Researcher: Let's start with the parent and how it sits. The target is an FHA domain-containing protein from bacteria, and the binder is a nanobody. Residues are numbered sequentially along each chain.

Target sequence: MAICQCAVCSRYYDDTRFAVCPYCNAQGNAMADEMKTEAYGDAVRSEEKTIGLYFQEQDFDPVTGWLVCVSGTVRGRSFELHMNRNFIGRDRMMDIAITDDPRLCRQKHLSVTYDRRSDHFYIKNENGSVFVNNSPVQKAMELKENDTIRFGSGCYVFVPYCKQERGWQADENR
Starting binder sequence: QVQLQESGGGLVQPGGSLRLSCAASGTTGRLIEMGWYRQAPGKERELVASILVDVFTDYAESVEGRFTISRDNVKNTLYLQMNSLKPEDTAMYYCRDENSDSWGQGTQVTVSS

Modeller: One caution first: the structures and the verdicts here all come from computation, and no affinity has been measured. In the model, the binder's three CDR loops share the work. In CDR1, Ile32 packs on the target's Tyr122, Ala140 and Met141, while Glu33 pairs its charge with the target's Lys124. In CDR2, Leu52 lies on Thr113 and Val53 on Tyr122. Asp54 forms a salt bridge with Arg117 but sits near the like-charged Asp115. Phe56 covers Asn84, Thr113 and Asp115, and its backbone hydrogen-bonds to Arg85, which also pairs with the binder's Asp58. In CDR3, Glu98 pairs with the target's Lys139, Arg96 sits uncomfortably near that same lysine, and the Asn99 side chain hydrogen-bonds to the backbone of Ala140.

Researcher: Take R30P in CDR1. Could it cost the binder some of its grip on the target?

Modeller: Yes, the predicted grip loosens, so the parent stays. Arg30 only grazes the target's Asp115, Ser118 and Tyr122, so lost contacts explain little. Proline may instead stiffen the loop unfavourably; the mutant has no reliable modelled position to check.

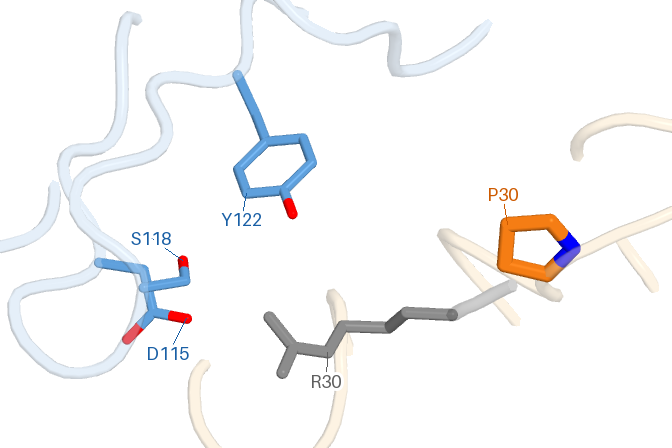
R30P beside the target's Asp115, Ser118 and Tyr122, with the old side chain in gray, the new one in orange and the target's residues in blue. These views use one predicted model apiece and draw its polar contacts as dashes; some don't hold up in repeat predictions, and the text doesn't count them.

Researcher: Next, four mutations together in that same parent: I32W, D54N, F56N and N99Q. Can this mutant out-bind it?

Modeller: No, it is predicted to fall far short, and the parent is kept. The model finds no dependable placement, so only the old contacts can be read. One likely contributor is D54N: asparagine is neutral and cannot keep aspartate's salt bridge with the target's Arg117. The other three changes, at the Ile32 packing, the Phe56 packing and the Asn99 hydrogen bond, can't be separated from it.

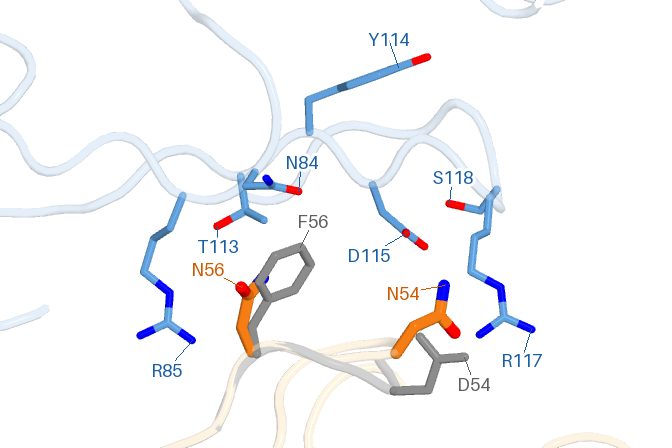
F56N and D54N laid onto the earlier design's pose, near the target's Asn84, Arg85, Thr113, Asp115 and Arg117.

Researcher: Now I32S, E33I, L52Y and D54G, again in the starting design. A gain or a loss for binding?

Modeller: Seemingly a heavy loss, by prediction, and the parent is unchanged. Two acids disappear: Glu33, which pairs with the target's Lys124, and Asp54, which pairs with Arg117. Neither isoleucine nor glycine can replace that charge, which probably hurts. Serine for Ile32 and tyrosine for Leu52 may matter too, but the mutant's own contacts can't be trusted.

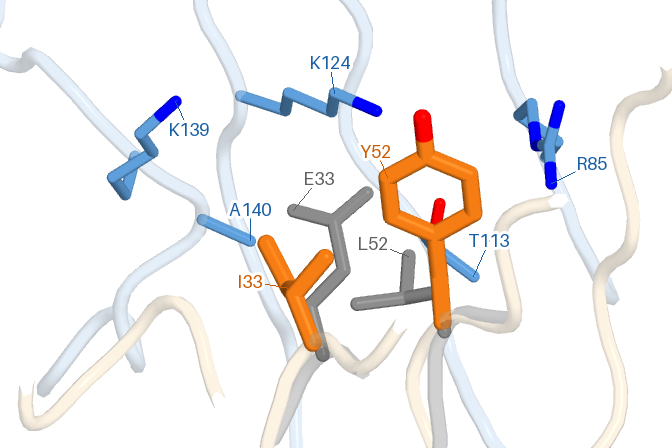
L52Y and E33I laid onto the earlier design's pose, near the target's Thr113, Lys124, Lys139 and Ala140.

Researcher: Let me isolate position 32. If I32V is made alone, is the result a stronger or weaker binder?

Modeller: Weaker, according to the model, so isoleucine stays. Ile32 packs on the target's Tyr122, Ala140 and Met141. Valine is also greasy but smaller, so it perhaps fills that patch less well. No confident arrangement emerges to confirm this.

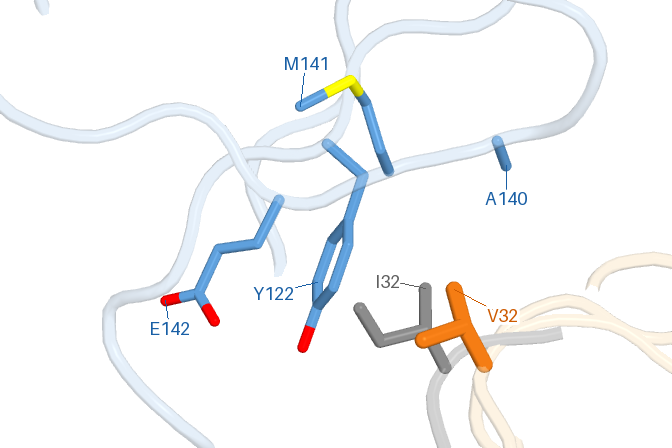
I32V near the target's Tyr122, Ala140, Met141 and Glu142.

Researcher: In what direction, if any, would R30Q with L52I move binding?

Modeller: Sharply downward, the predictions say, and the parent holds. Arg30 has only light contact, and Leu52 packs on the target's Thr113. Isoleucine is as greasy as leucine and differs only in shape, so the contacts don't really account for so large a drop. Nor can the two mutations be told apart.

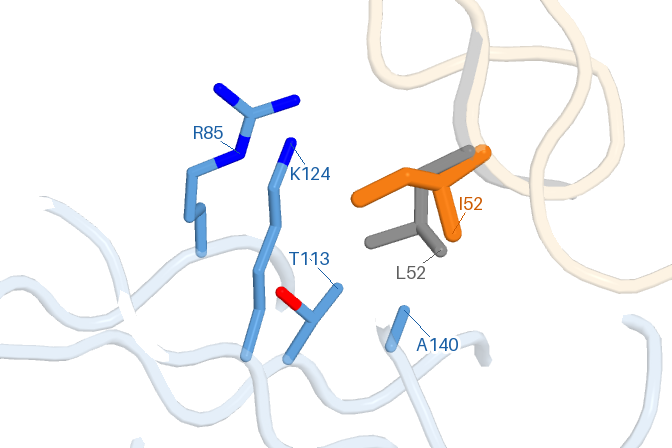
L52I laid onto the earlier design's pose, near the target's Arg85, Thr113, Lys124 and Ala140.

Researcher: Could D58E, in CDR2, together with N99F, in CDR3, cost the parent some of its grip?

Modeller: Yes, a great deal of it, as modelled; neither mutation is carried forward. Glutamate keeps the negative charge that Asp58 offers the target's Arg85, though on a longer side chain. Phenylalanine, however, cannot make the side-chain hydrogen bond that Asn99 gives to Ala140's backbone, a plausible part of the loss. The pair is tested only together, and its pose is unreliable.

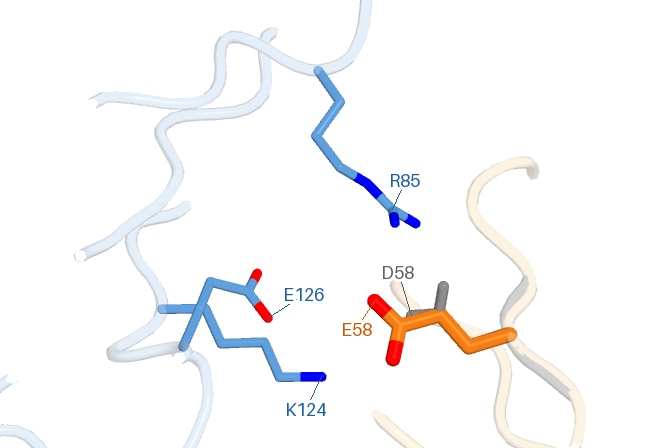
D58E laid onto the earlier design's pose, near the target's Arg85, Lys124 and Glu126.

Researcher: Can the L52T and F56I mutant out-bind the parent?

Modeller: No, it is expected to fall far short, and the parent remains. Leu52 rests on the target's Thr113; threonine is smaller and more polar, so it likely packs less well there. Phe56 covers Asn84, Thr113 and Asp115, and isoleucine gives up its aromatic ring. Which change hurts more is unknown, as the model can't place this mutant firmly.

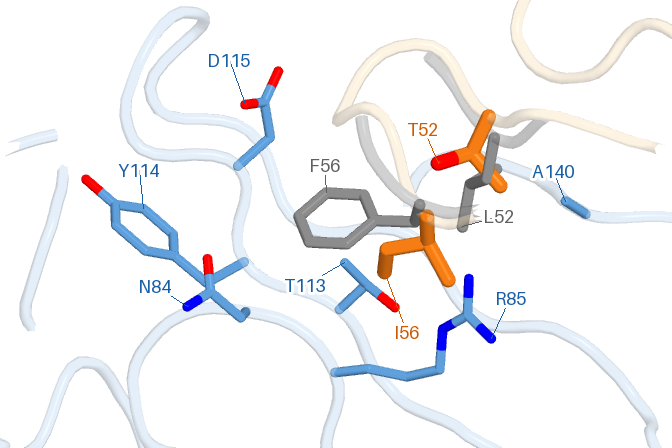
F56I and L52T laid onto the earlier design's pose, near the target's Asn84, Arg85, Thr113 and Asp115.

Researcher: And V53M alone, a gain or a loss?

Modeller: Seemingly a large loss, in the predictions, so valine stays for now. Val53 packs on the target's Tyr122. Methionine is also greasy but longer, and the extra length may crowd this spot. That is only an inference, since the bound arrangement is uncertain.

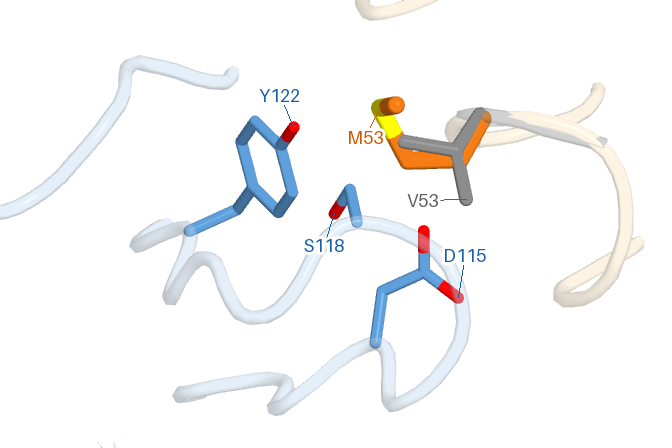
V53M laid onto the earlier design's pose, near the target's Asp115, Ser118 and Tyr122.

Researcher: Suppose the parent takes E33D, L52R, T57D and R96Y. Stronger or weaker?

Modeller: Much weaker, by computation, and all four are dropped. L52R puts a positive charge where leucine offers greasy packing on the target's Thr113, which may be costly. E33D keeps the charge facing Lys124 on a shorter side chain, Thr57 has only slight contact with Arg85, and R96Y removes a repulsion with Lys139. With no trustworthy pose, their shares can't be sorted out.

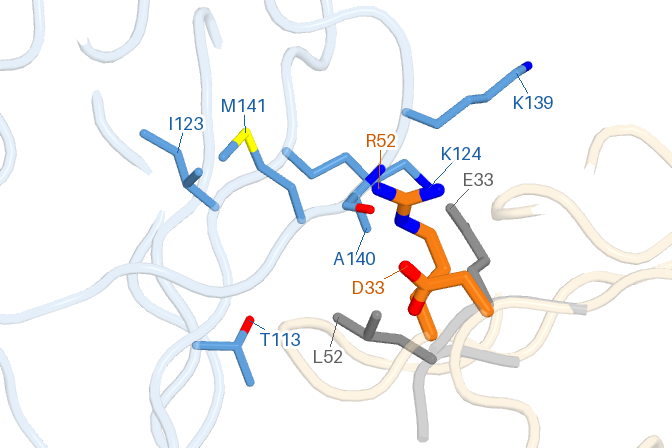
E33D and L52R laid onto the earlier design's pose, near the target's Thr113, Lys124, Lys139 and Ala140.

Researcher: In what direction would V55E, alone in CDR2, move binding?

Modeller: Strongly upward, the model predicts, and V55E becomes part of the new parent. The contacts don't explain it well. Val55 only brushes the target's Arg117, while Glu55 is listed near Asp115, a like charge. Phe56 now packs on Arg85 too, and Thr57's backbone hydrogen-bonds to Arg85. Against that, Phe56 loses its own backbone bond there, Glu33 its packing on Ala140, and Glu98 its salt bridge with Lys139.

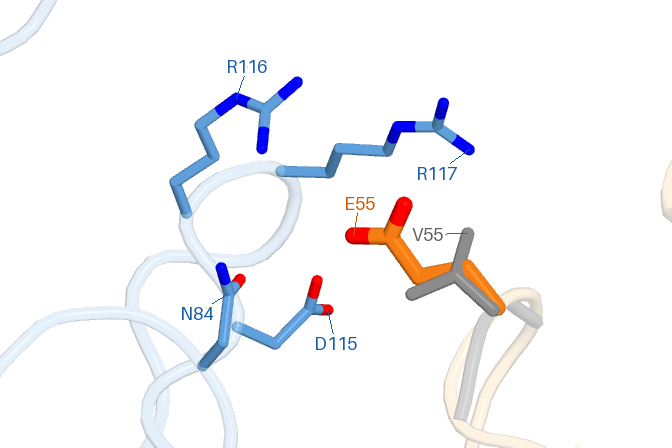
V55E near the target's Asn84, Asp115, Arg116 and Arg117.

Researcher: From that new parent, could T28D, G29K, D54E and F56T together cost some grip?

Modeller: No, the predicted grip tightens, and all four are carried forward. Glu54 keeps the salt bridge with the target's Arg117 and now packs on it as well, perhaps because glutamate is longer than aspartate. Thr56 packs only on Arg85, giving up Phe56's wider coverage. Elsewhere, the binder's Asp101 gains a salt bridge with Lys139, while Thr57's backbone bond to Arg85 goes. Positions 28 and 29 have no steady contact before or after, and no single mutation can claim the gain.

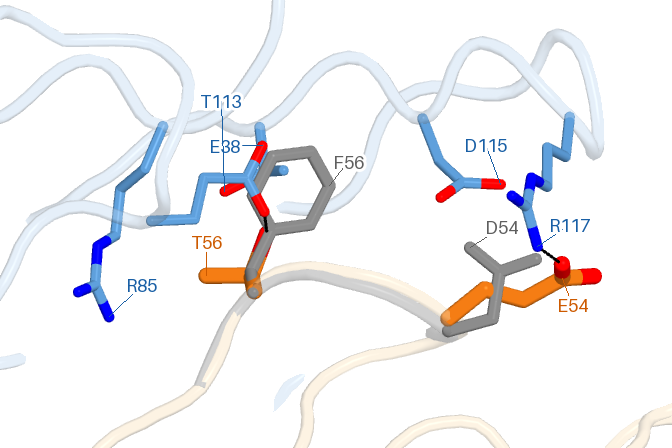
F56T and D54E, with the old binder laid onto the new pose, near the target's Arg85, Thr113, Asp115 and Arg117.

Researcher: Can R30L, I32M, T57E and D58E together out-bind this parent?

Modeller: No, the mutant is predicted to be far behind, and the parent stands. Ile32 packs on the target's Tyr122 and Ala140; methionine is greasy but differently shaped, so it may fit less snugly. Asp58 pairs with Arg85, and glutamate could in principle do the same. Arg30 and Thr57 touch only lightly. The model can't seat the mutant reliably, so blame stays shared.

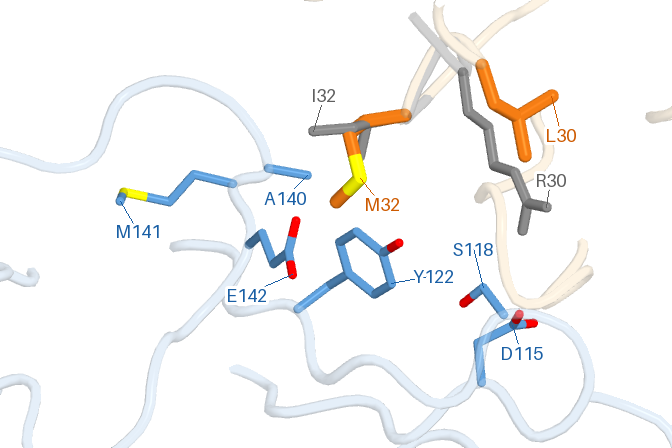
I32M and R30L laid onto the earlier design's pose, near the target's Asp115, Ser118, Tyr122 and Ala140.

Researcher: Position 58 alone, then: D58K. A gain or a loss?

Modeller: Seemingly a loss, on the computed evidence, and Asp58 stays. Its salt bridge with the target's Arg85 gives way to a glancing touch, and the whole pose shifts. Lysine and arginine are both positive, so repulsion probably replaces attraction.

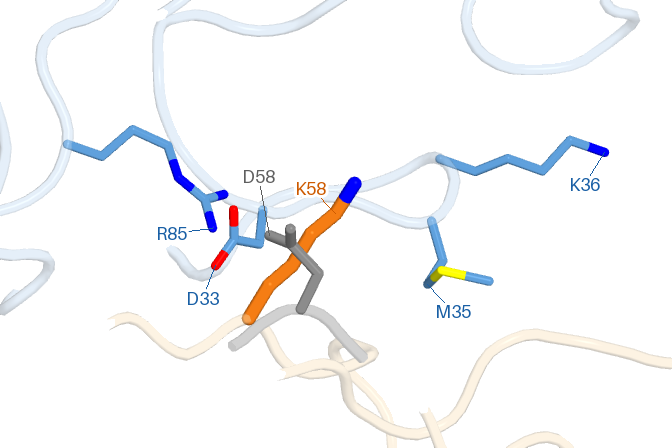
D58K near the target's Asp33, Met35, Lys36 and Arg85.

Researcher: If E33Y, L52R, Y59F and D101S go in together, is the binder stronger or weaker?

Modeller: Much weaker, the predictions suggest, so the parent is retained. Glu33 pairs with the target's Lys124 and Asp101 with Lys139. Tyrosine and serine carry no negative charge to match, a likely handicap. Leu52 also loses its greasy packing on Thr113, while Tyr59 has no steady contact to lose. The mutant's placement is too uncertain to say more.

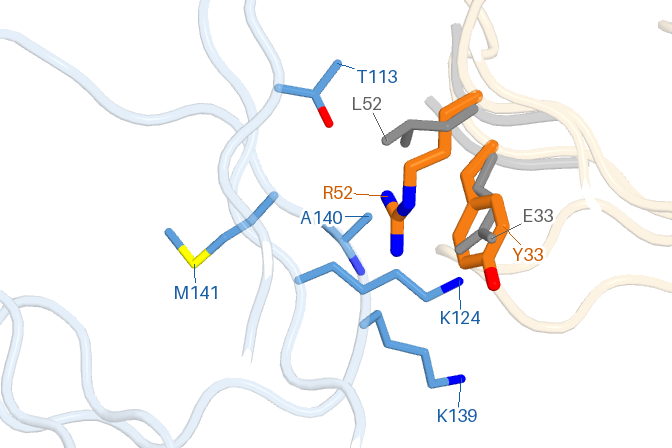
L52R and E33Y laid onto the earlier design's pose, near the target's Thr113, Lys124, Lys139 and Ala140.

Researcher: In what direction would T56L, T57N, D58P and D101E move binding?

Modeller: Steeply downward, as predicted, and none is kept. Proline at 58 cannot form aspartate's salt bridge with the target's Arg85, which probably contributes. Thr56 also packs on Arg85, Thr57 grazes it, and Asp101 pairs with Lys139, a charge that glutamate would retain. The replacement contacts are unresolved.

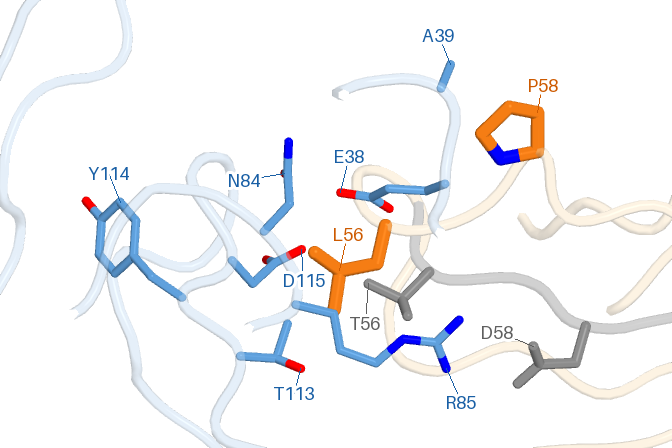
T56L and D58P laid onto the earlier design's pose, near the target's Asn84, Arg85, Thr113 and Asp115.

Researcher: Could M34V, V53A, E54D and E55V cost this parent some grip?

Modeller: Yes, the modelled grip loosens, and the parent is untouched. Here the pose is readable. In the parent, Glu54 pairs with the target's Arg117, and Glu55 with Arg116 and Arg117. Asp54 still packs on Arg117 but without the salt bridge, and it sits near the like-charged Asp115; Val55 merely packs on Asp115. Losing those charge pairs is the likeliest reason. Ala53 keeps valine's packing on Asp115 and Tyr122, and position 34 has no steady contact either way.

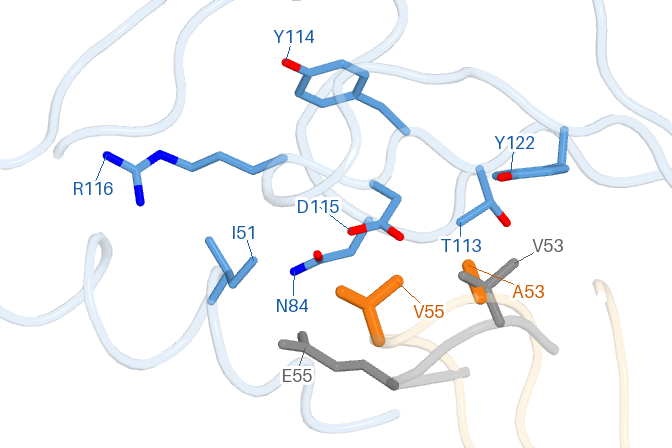
E55V and V53A near the target's Asp115, Arg116 and Tyr122.

Researcher: Can the M34L and V53G mutant out-bind the parent?

Modeller: Yes, by prediction it can, and both mutations join the parent. Gly53 only skims the target's Asp115 and Tyr122, where valine packs. Its neighbours gain, though: Leu52 reaches Tyr122, and Glu54 packs on Ser118 and adds a backbone hydrogen bond to Asp115. Glycine's small size may let them settle closer. Asp101 loses its salt bridge with Lys139. Residue 34 still makes no steady contact, and the two mutations are not separated.

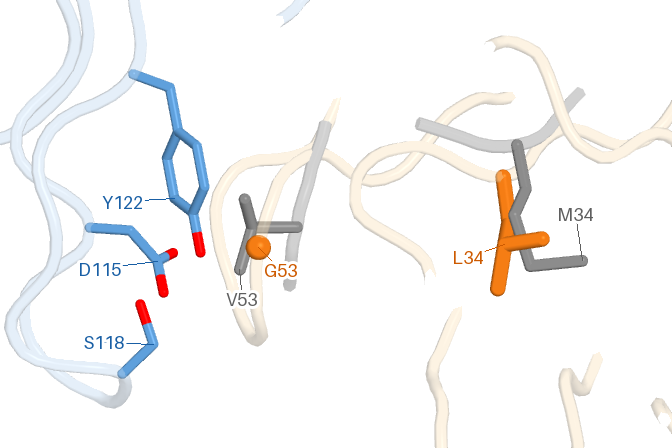
V53G and M34L near the target's Asp115, Ser118 and Tyr122.

Researcher: Last, L52F with E55V in this newest parent. A gain or a loss?

Modeller: Seemingly a loss, in the model, so the parent stands. Phe52 spreads further, adding the target's Lys124 and Ala140 to Thr113 and Tyr122. But Val55 keeps only a backbone hydrogen bond to Asp115, losing Glu55's salt bridges with Arg116 and Arg117. That missing charge probably outweighs the added packing. Thr56 also loses its packing on Thr113 and its backbone bond to Asp115, though Asp101 regains its salt bridge with Lys139.

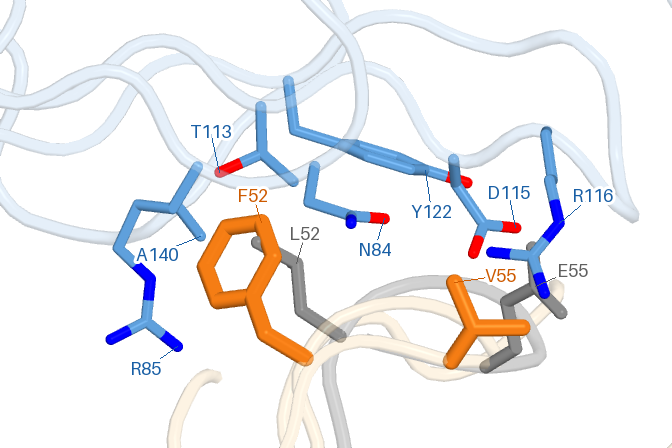
L52F and E55V near the target's Thr113, Asp115, Arg116, Tyr122 and Ala140.

Researcher: So which design is the overall best?

Modeller: The parent that stands after M34L and V53G. It also carries V55E, T28D, G29K, D54E and F56T, and it is predicted to be far better than the starting design.

Final binder sequence: QVQLQESGGGLVQPGGSLRLSCAASGTDKRLIELGWYRQAPGKERELVASILGEETTDYAESVEGRFTISRDNVKNTLYLQMNSLKPEDTAMYYCRDENSDSWGQGTQVTVSS

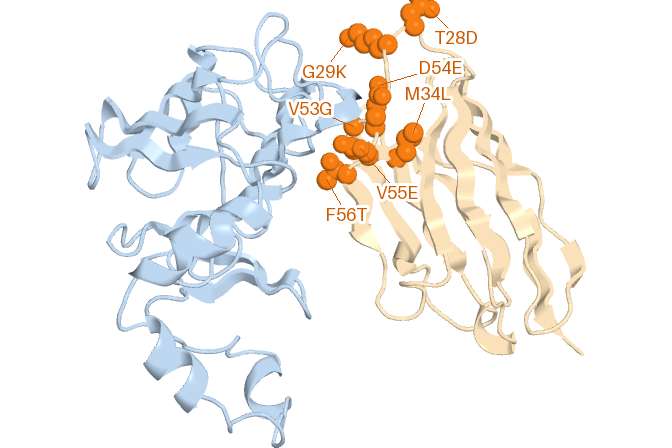
The whole final complex, with the target in pale blue, the binder in pale orange, and the side chains that differ from the start as orange spheres.

Researcher: What does this target want from a binder, then?

Modeller: The predictions most clearly favor an acid at binder position 55, facing the target's Arg116 and Arg117. Glutamate brings a large gain there on its own, and both mutants that return to valine lose, though in company. Glutamate at 54 also suits Arg117, but its evidence always comes from combinations.

At 58, keep aspartate for Arg85: lysine alone loses, while glutamate and proline fail only in groups. At 33, keep glutamate for Lys124, since every replacement falls within a losing group. At 32, isoleucine suits the patch of Tyr122 and Ala140, and even valine alone loses. Leucine at 52 is the safest greasy choice, though no replacement is tested alone. At 53, avoid methionine's length; small glycine is favored, with the credit shared with M34L. Threonine at 56 belongs to a winning group and, in the final model, bonds to Asp115. Asparagine at 99 should keep its bond to Ala140's backbone.

Avoid proline at 30, and avoid placing positive charge against the target's arginines and lysines. The binder's Arg96 still sits near Lys139, but its only replacement, tyrosine, comes in a losing group, so that position remains an open question.